Mutating a minibinder against the putative phosphohistidine phosphatase SixA

The binder covers a loop-rich surface of SixA from Peptoniphilaceae, where a long, highly charged loop runs beside a cluster of histidines and arginines. All structures and binding outcomes here are computational estimates, and none has been measured.

Target sequence: MILYLMRHGDAESFADRDEERALTQEGIFQAEDTADAFLRREWPLPQKIIVSEYKRAVETAEVVAKKLGVHDVKIVSYKDATRWRNMKAYITDEPILFIAHQPSLGYTIEEITGQIVAVKKASLHRIEYDPILDKGVYVDKIERVRA

Starting 83-residue binder: QESSMNERVEALREIQRKLQSGELSKEEAYRALRERFKGNLSPDFAQELVEHMEKQGVSQEEVAQLAALLFGAAAQAEAEEEQ

Co-folded model of the target and the binder:
């Protein structure tokens, strides 16, 4: 099955609490550019977006969901978005997109595929995942050249 | 935004100096960081702070030292919340 993993866009360094930090304007542009590149790649659309409850991740998902035309967006706890054993509960045979955080995304990719990859802000990673073997092949990524 | 990240880098440097001098133990340094960052010490925030230091031209050697302290404190904070 197709597993997409995306890091949230650039976020403001300030809020009263870390989970309340919003995307910057650059973060919004980053998410838009990734979604546009996804559409240009003509990759299978995710049937569902699972997103961390942190504001910066939710705002990234709002941009991506709108651009891709994905209506099924589920907000989950930080732990459910960042711990591979928790994330697996959301996987079906349908293509799925997780929007979450570093460094957990890098660890998840390495655990599934054995690949060590750079996970830049708003980068999106495609994995062919086998839920029976709990292993996958790293297929490709979308990332910005600048920033 | 950038001044807040810079203030956090300076707090991190101060605590690192105290750790290296022996004024603070490792556990005391972690606690001091958690107090200074007031619950904004997540692994995700730690990663963003490291990326900020790299963008500001902080030397690779200093980034490595500060990152070890920062991620150590973030990991301990997360482990304590689960208990």

At the start, the binder's first helix lies along target S13 and F14, and its loop around position 40 meets target D18. Its third helix faces target R7, H8, R21, R56 and H101, and its fourth reaches target P103 and R83. Below, target residues are labelled as such, and all others belong to the binder. Each variant is made from and compared with the parent, the best design so far.

Variant 1. R8Y+F45L. In the first helix, R8 hydrogen-bonds to the backbone of target S13, while F45 in the third grazes target D18 and R21. The modelled interaction gets stronger, and this becomes the parent. Y8 keeps the hydrogen bond and also rests against target S13, and L45 settles against target R21. K38 and N40 now touch target F14, though N40 loses its bond to the target D18 backbone. Closer packing is a plausible reason, but the mutations cannot be separated.

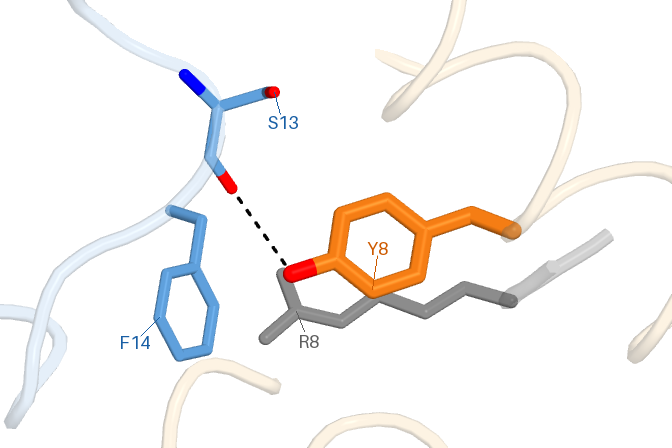
R8Y beside target S13 and F14, with the old side chain gray, the new one orange and target residues blue. Each close-up shows one of several predicted models, with close polar atoms joined by dashes; the text goes by what most predictions agree on, which may be fewer bonds.

Variant 2. K38P. This loop lysine lies against target F14. The predicted effect is negative, so the parent stays. P38 only skims target residues 14 to 18, N40 loses its contacts with target F14 and A15, and L45 moves from target R21 to D18. P43 gains contact with target Y78, which apparently does not make up for the loosened loop.

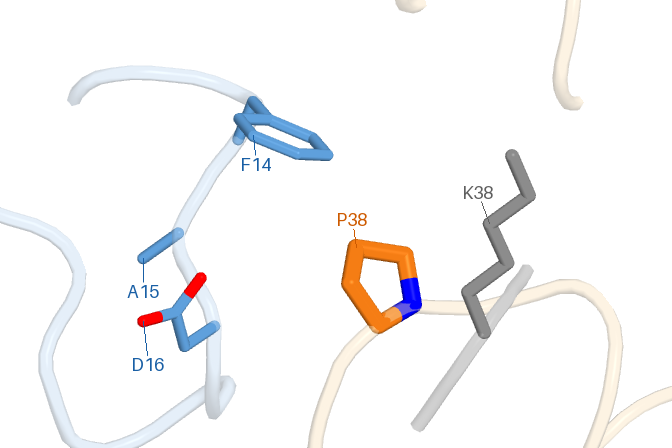
K38P with target F14, A15 and D16.

Variant 3. K38G+N40S+K55R+E82D. K38 and N40 touch target F14, and N40 also bonds to the target A15 backbone. K55 brushes target A147, and E82 forms a salt bridge with target R83. The set is predicted to be deleterious and is dropped. The binder can no longer be placed reliably, perhaps because three contacting side chains are shortened at once.

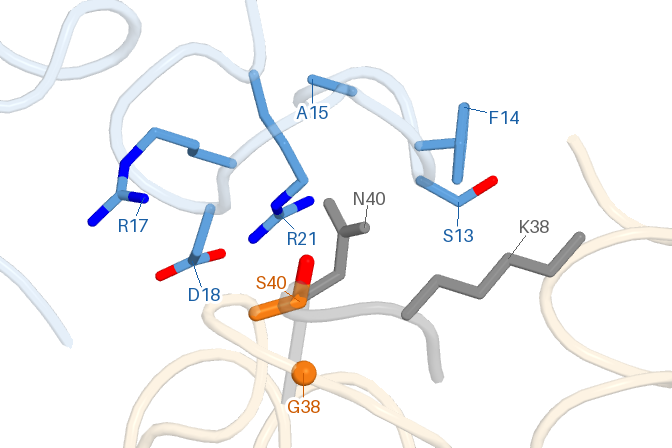
N40S and K38G near target F14, A15, R17 and D18.

Variant 4. M53L. This third-helix methionine has no lasting contact with the target. The modelled interface improves, and L53 is carried forward. The leucine also stays clear of the target, but G39 gains a backbone-to-backbone hydrogen bond with target D18, while Q1 loses its bond to target A11. The effect is presumably indirect, perhaps through packing within the binder.

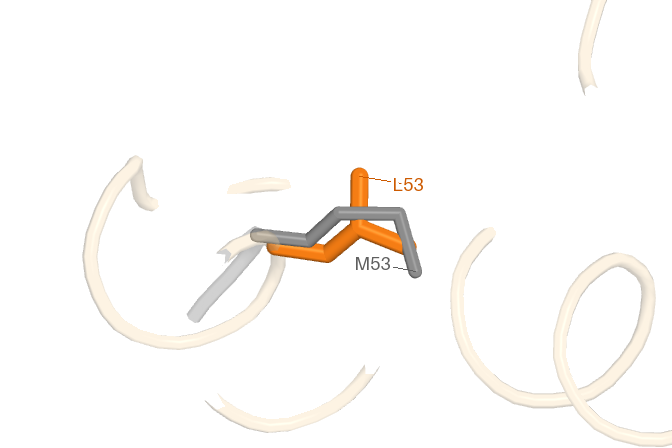
M53L, with no target residue close enough to draw.

Variant 5. N6D+K38P+G39A+L41F. K38 touches target F14 and G39 pairs with the target D18 backbone, while N6 and L41 make no consistent contact. The result is a predicted gain and a new parent. P38 lies against target R17 and D18. A39 touches target R17 and pairs with the backbones of target D16 and D18. N40 leaves target F14 and A15 to hydrogen-bond with target E19 and Y54, and the S42 backbone bonds to target D18. F41 only grazes target D18, D6 stays clear, and Y8 loses its packing against target S13. Since K38P alone was unfavorable, proline seems to suit this loop only in the right surroundings, possibly because the new sequence holds a shape that matches the target backbone.

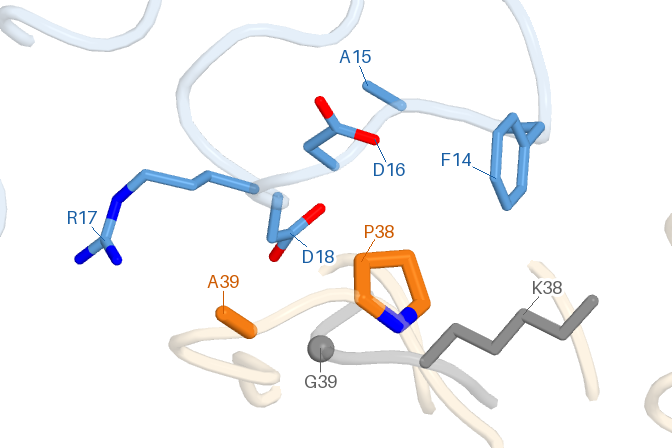
G39A and K38P alongside target D16, R17 and D18.

Variant 6. Y8F+F71L. Y8 hydrogen-bonds to the target S13 backbone, and F71 in the fourth helix rests on target P103. The modelled interaction gets much weaker, with no dependable placement, and both mutations are discarded. Phenylalanine lacks the hydroxyl for that bond, and leucine offers proline no aromatic face. Either loss could be responsible.

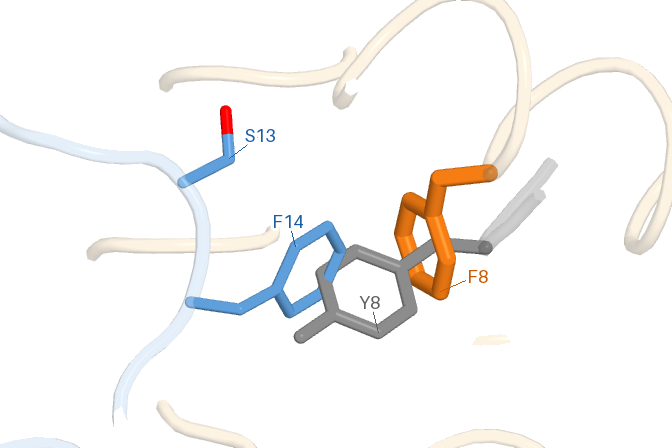
Y8F next to target S13 and F14.

Variant 7. M5E+Y8H+F41M+L45I. M5 and Y8 contact target S13, L45 leans on target D18, and F41 brushes it. A large predicted loss follows, leaving the binding mode uncertain and the parent unchanged. Histidine may be too short to reach the target backbone, and glutamate puts a charge where methionine packed, but neither is tested alone.

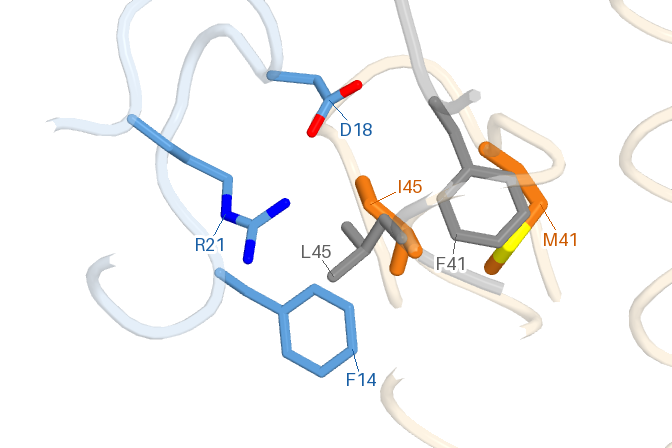
L45I and F41M near target F14, D18 and R21.

Variant 8. S42E+E51R. S42 hydrogen-bonds to target D18 through both side chain and backbone, and E51 pairs with target R7. The pair is predicted to be strongly deleterious and is not kept. No convincing complex emerges. Each mutation sets like charges together, E42 by target D18 and R51 by target R7, so repulsion is a likely cause.

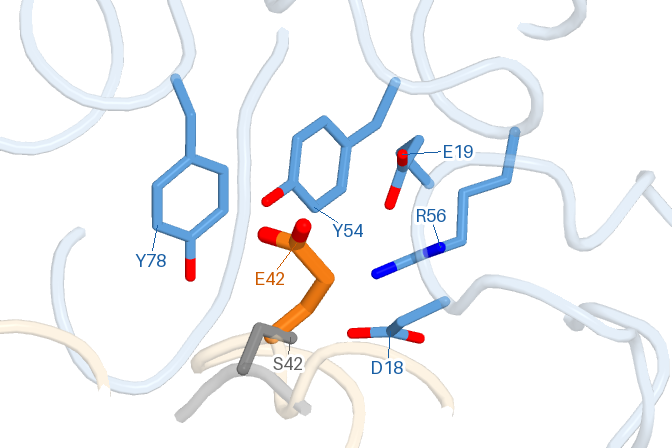
S42E superimposed on the parent complex, among target D18, E19, Y54 and R56.

Variant 9. Q1Y+N40F+S42T+D44N. Q1 bonds to target E12 and S13, N40 to target E19 and Y54, and S42 to target D18. D44 hydrogen-bonds to target H8 and H101 and forms a salt bridge with target R56. The modelled interface deteriorates sharply, and the parent stands. The binder's position becomes uncertain. N44 lacks the charge that suits this basic cluster and F40 has no polar side chain, though the blame cannot be apportioned.

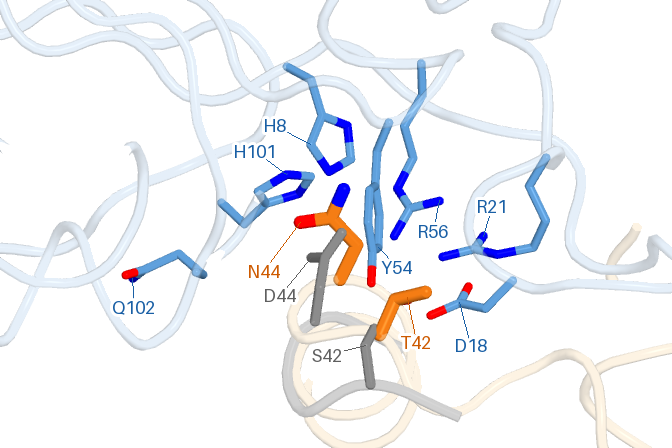
D44N and S42T superimposed on the parent complex, near target H8, D18, R56 and H101.

Variant 10. A39R+P43I+L45Y+E51Q. A39 pairs with the target loop backbone, P43 touches target Y78, L45 touches target D18, and E51 bridges to target R7. The predicted effect is strongly negative, and the variant is set aside. The binder docks differently: I43 meets target Y78 and R83, R39 and Y45 lose contact, and Q51 merely skims target D18 and R21. Added bulk and the lost salt bridge may together disfavor the earlier fit.

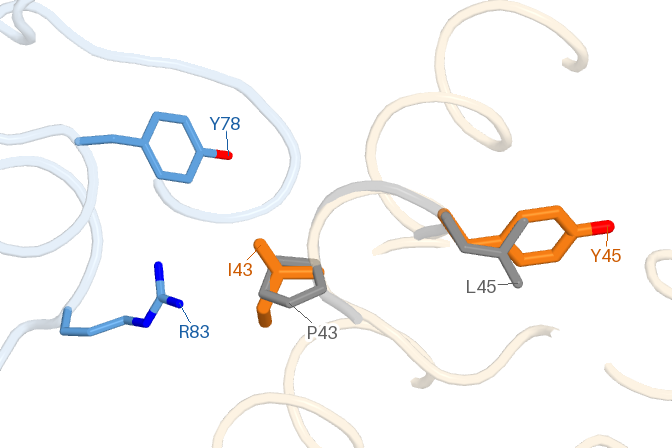
P43I and L45Y with target Y78 and R83, with parent and variant superimposed.

Variant 11. F41V+E78D. F41 lightly touches target D18, and E78 lightly touches target R83. The outcome is a large predicted loss, so neither is retained. No reliable placement is found, which such faint contacts do not explain. F41 may support the binder's own loop.

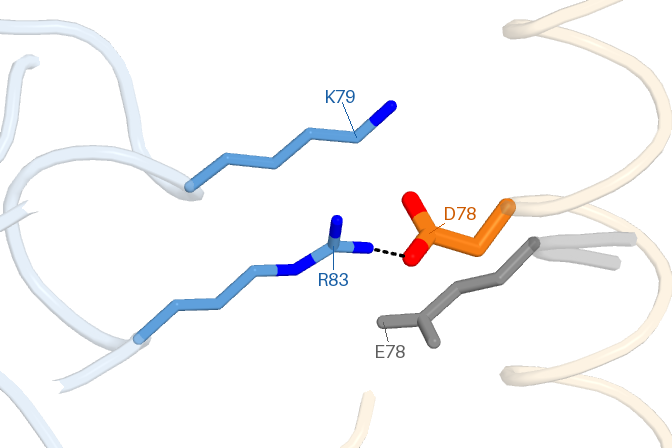
E78D near target K79 and R83.

Variant 12. Q56E. This third-helix glutamine makes no persistent contact with the target. The modelled interaction becomes far weaker, and Q56 stays. The added charge leaves the complex poorly defined, for reasons the contacts do not reveal.

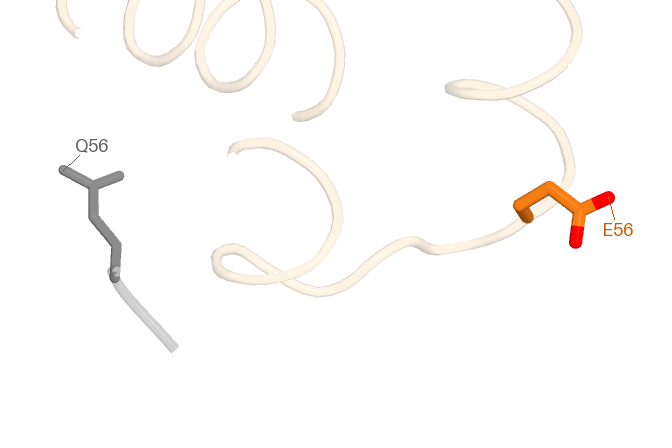
Q56E superimposed on the parent complex, with no target residue in drawing range.

Variant 13. A39S+E78L. A39 touches target R17 and pairs with the backbones of target D16 and D18, while E78 grazes target R83. The combination is predicted to be highly deleterious and is rejected. S39 keeps the backbone pairing and adds a side-chain bond to the target D16 backbone, but no longer lies against target R17. L78 meets target Y78. The lost packing may matter, although these modest changes hardly account for the size of the drop.

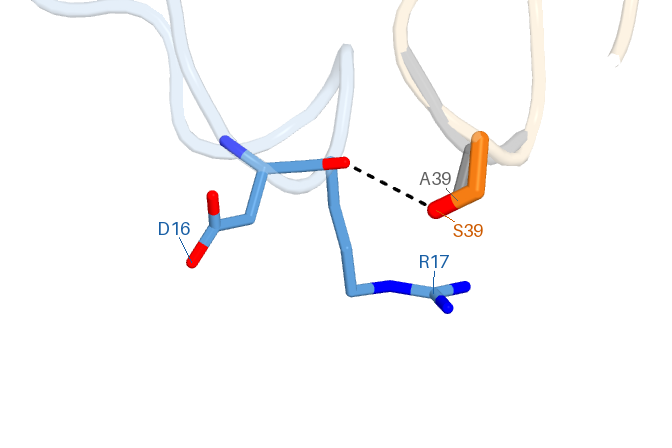
A39S beside target D16 and R17.

Variant 14. I15V+H52Y. Neither I15 in the first helix nor H52 in the third holds a contact with the target. The pair is predicted to be beneficial and enters the parent. Both new residues remain off the interface, and Y8 regains its packing against target S13. A small adjustment of the binder's helices could be the cause.

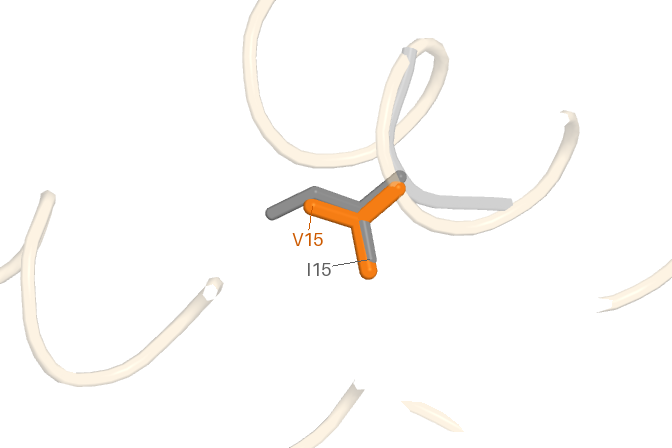
I15V, with no target residue near enough to show.

Variant 15. E78Q+E81L. In the current parent, these fourth-helix glutamates form salt bridges, E78 with target R83 and E81 with target R17. The modelled interface improves, and both mutations are adopted. Q78 just brushes target Y54 and Y78, L81 brushes target Y54, and N40 loses its bond to that tyrosine. The contacts do not explain the gain, but these two salt bridges appear dispensable.

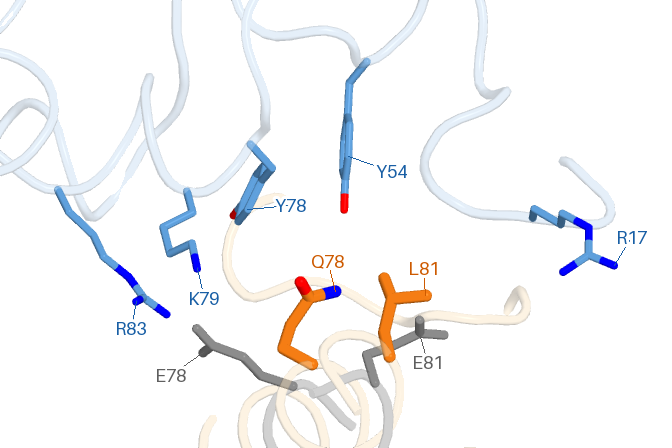
E78Q and E81L near target R17, Y54, Y78 and R83.

Variant 16. E51Y+F71W. E51 pairs with target R7, and F71 sits against target P103. The modelled interaction weakens greatly, and the parent is kept. The binder adopts another orientation, with Y51 bonding to target S13 and W71 spreading over target Y78, T82, P103, S104 and Y107. The broader aromatic contact seems not to compensate for leaving the original arrangement and its salt bridge.

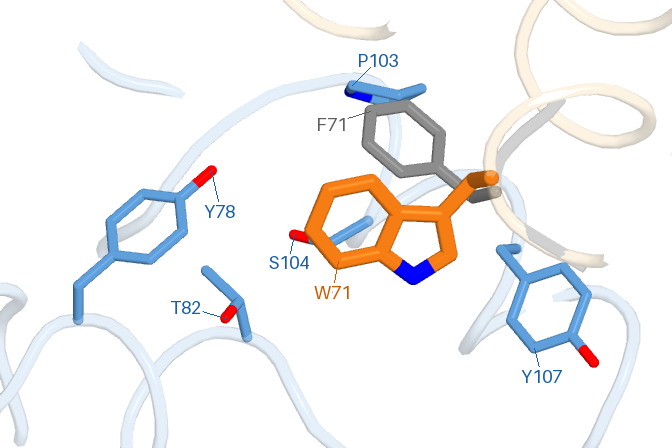
F71W with target Y78, T82, P103, S104 and Y107, with parent and variant superimposed.

Variant 17. P38L. The proline lies against target R17 and D18. Replacing it gives a large predicted loss, so P38 remains. L38 falls out of contact, A39 loses its hold on target D16 and R17, and Y8 stops packing against target S13. New contacts from Q1 to target S13 and from N40 to target F14 do not offset this. In this version of the loop, proline's rigid ring probably positions its neighbor for backbone pairing.

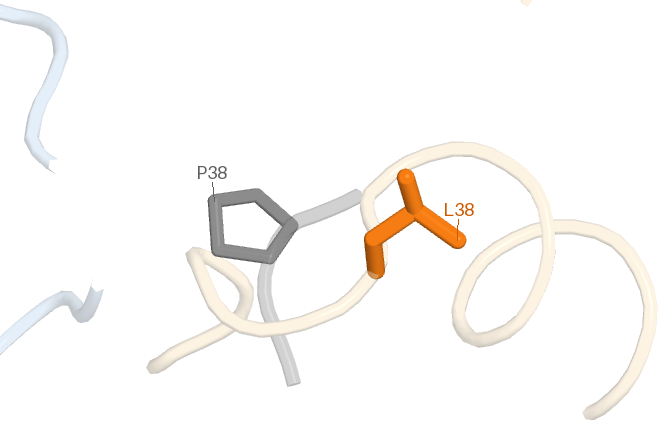
P38L with parent and variant superimposed, and no target residue close enough to draw.

Variant 18. S42I. Serine bonds to target D18 through its hydroxyl and its backbone. The predicted effect is severely negative, and the mutation is dropped. The binder finds no well-defined position. Isoleucine removes the hydroxyl and adds bulk beside a carboxylate. The variants carrying glutamate or threonine here also fared badly, consistent with a tight, polar site.

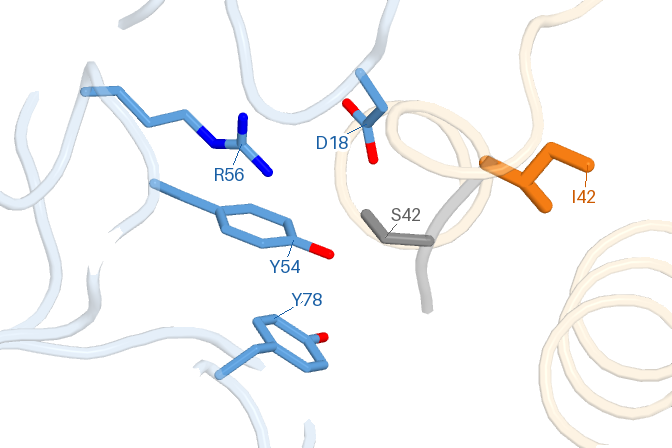
S42I superimposed on the parent complex, among target D18, Y54, R56 and Y78.

Variant 19. S4L+Y8L+A39S+L81D. S4 skims target S13 and F14, Y8 bonds to and rests against target S13, A39 holds target D16 to D18, and L81 grazes target Y54. The modelled interface deteriorates greatly, and the parent is retained. The binder shifts, so that L4 pairs with the target S13 backbone and D81 bridges to target K79 and R83. L8 and S39 lose contact, and S42 releases target D18. Giving up these holds on the long target loop probably outweighs the new contacts.

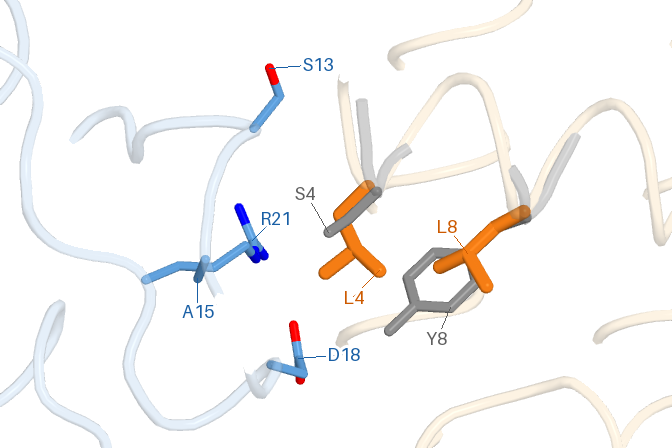
S4L and Y8L near target S13, A15, D18 and R21, with parent and variant superimposed.

The best design overall is variant 15, which carries N6D+R8Y+I15V+K38P+G39A+L41F+F45L+H52Y+M53L+E78Q+E81L. Its modelled interface is confidently placed, and its predicted binding is far better than that of the starting design.

Final sequence: QESSMDEYVEALREVQRKLQSGELSKEEAYRALRERFPANFSPDLAQELVEYLEKQGVSQEEVAQLAALLFGAAAQAQAELEQ

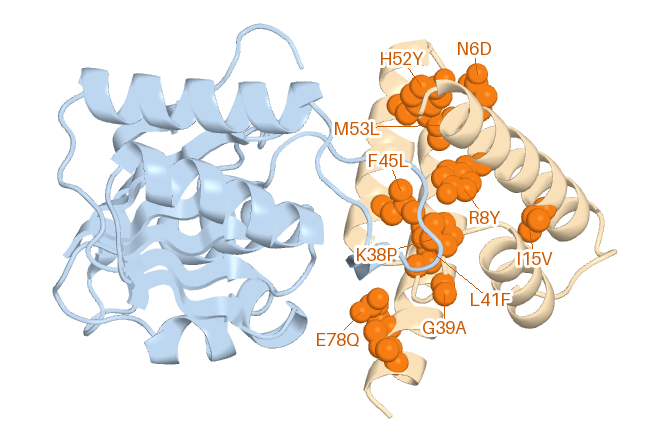
The final complex, with the target pale blue, the binder pale orange and side chains that differ from the start as orange spheres.

The predictions favor a binder that follows the target's long loop closely. The clearest single-mutation evidence supports a small hydroxyl side chain at 42 for target D18, and proline at 38 once the loop also carries A39 and F41. Alanine at 39 suits backbone pairing with target D16 and D18, and N40 supplies a polar partner for target E19. On either side, tyrosine at 8 offers target S13 both a hydrogen bond and packing, and leucine at 45 fits against target D18 and R21.

The basic cluster is best matched by acidic side chains: D44 for target H8, H101 and R56, E48 for target R21, and E51 for target R7. P43 and F71 provide ring contacts with target Y78 and P103, and E82 pairs with target R83. These preferences rest on retained contacts and combined mutations, so they are less certain. Positions 78 and 81 accept neutral residues as the Q78 and L81 pair.

The predictions argue against bulk at 42, removing the acid at 44 or 51, and giving up the hydrogen bond at 8. They also caution against treating positions off the interface as free, since M53L is predicted to help and Q56E to do considerable harm.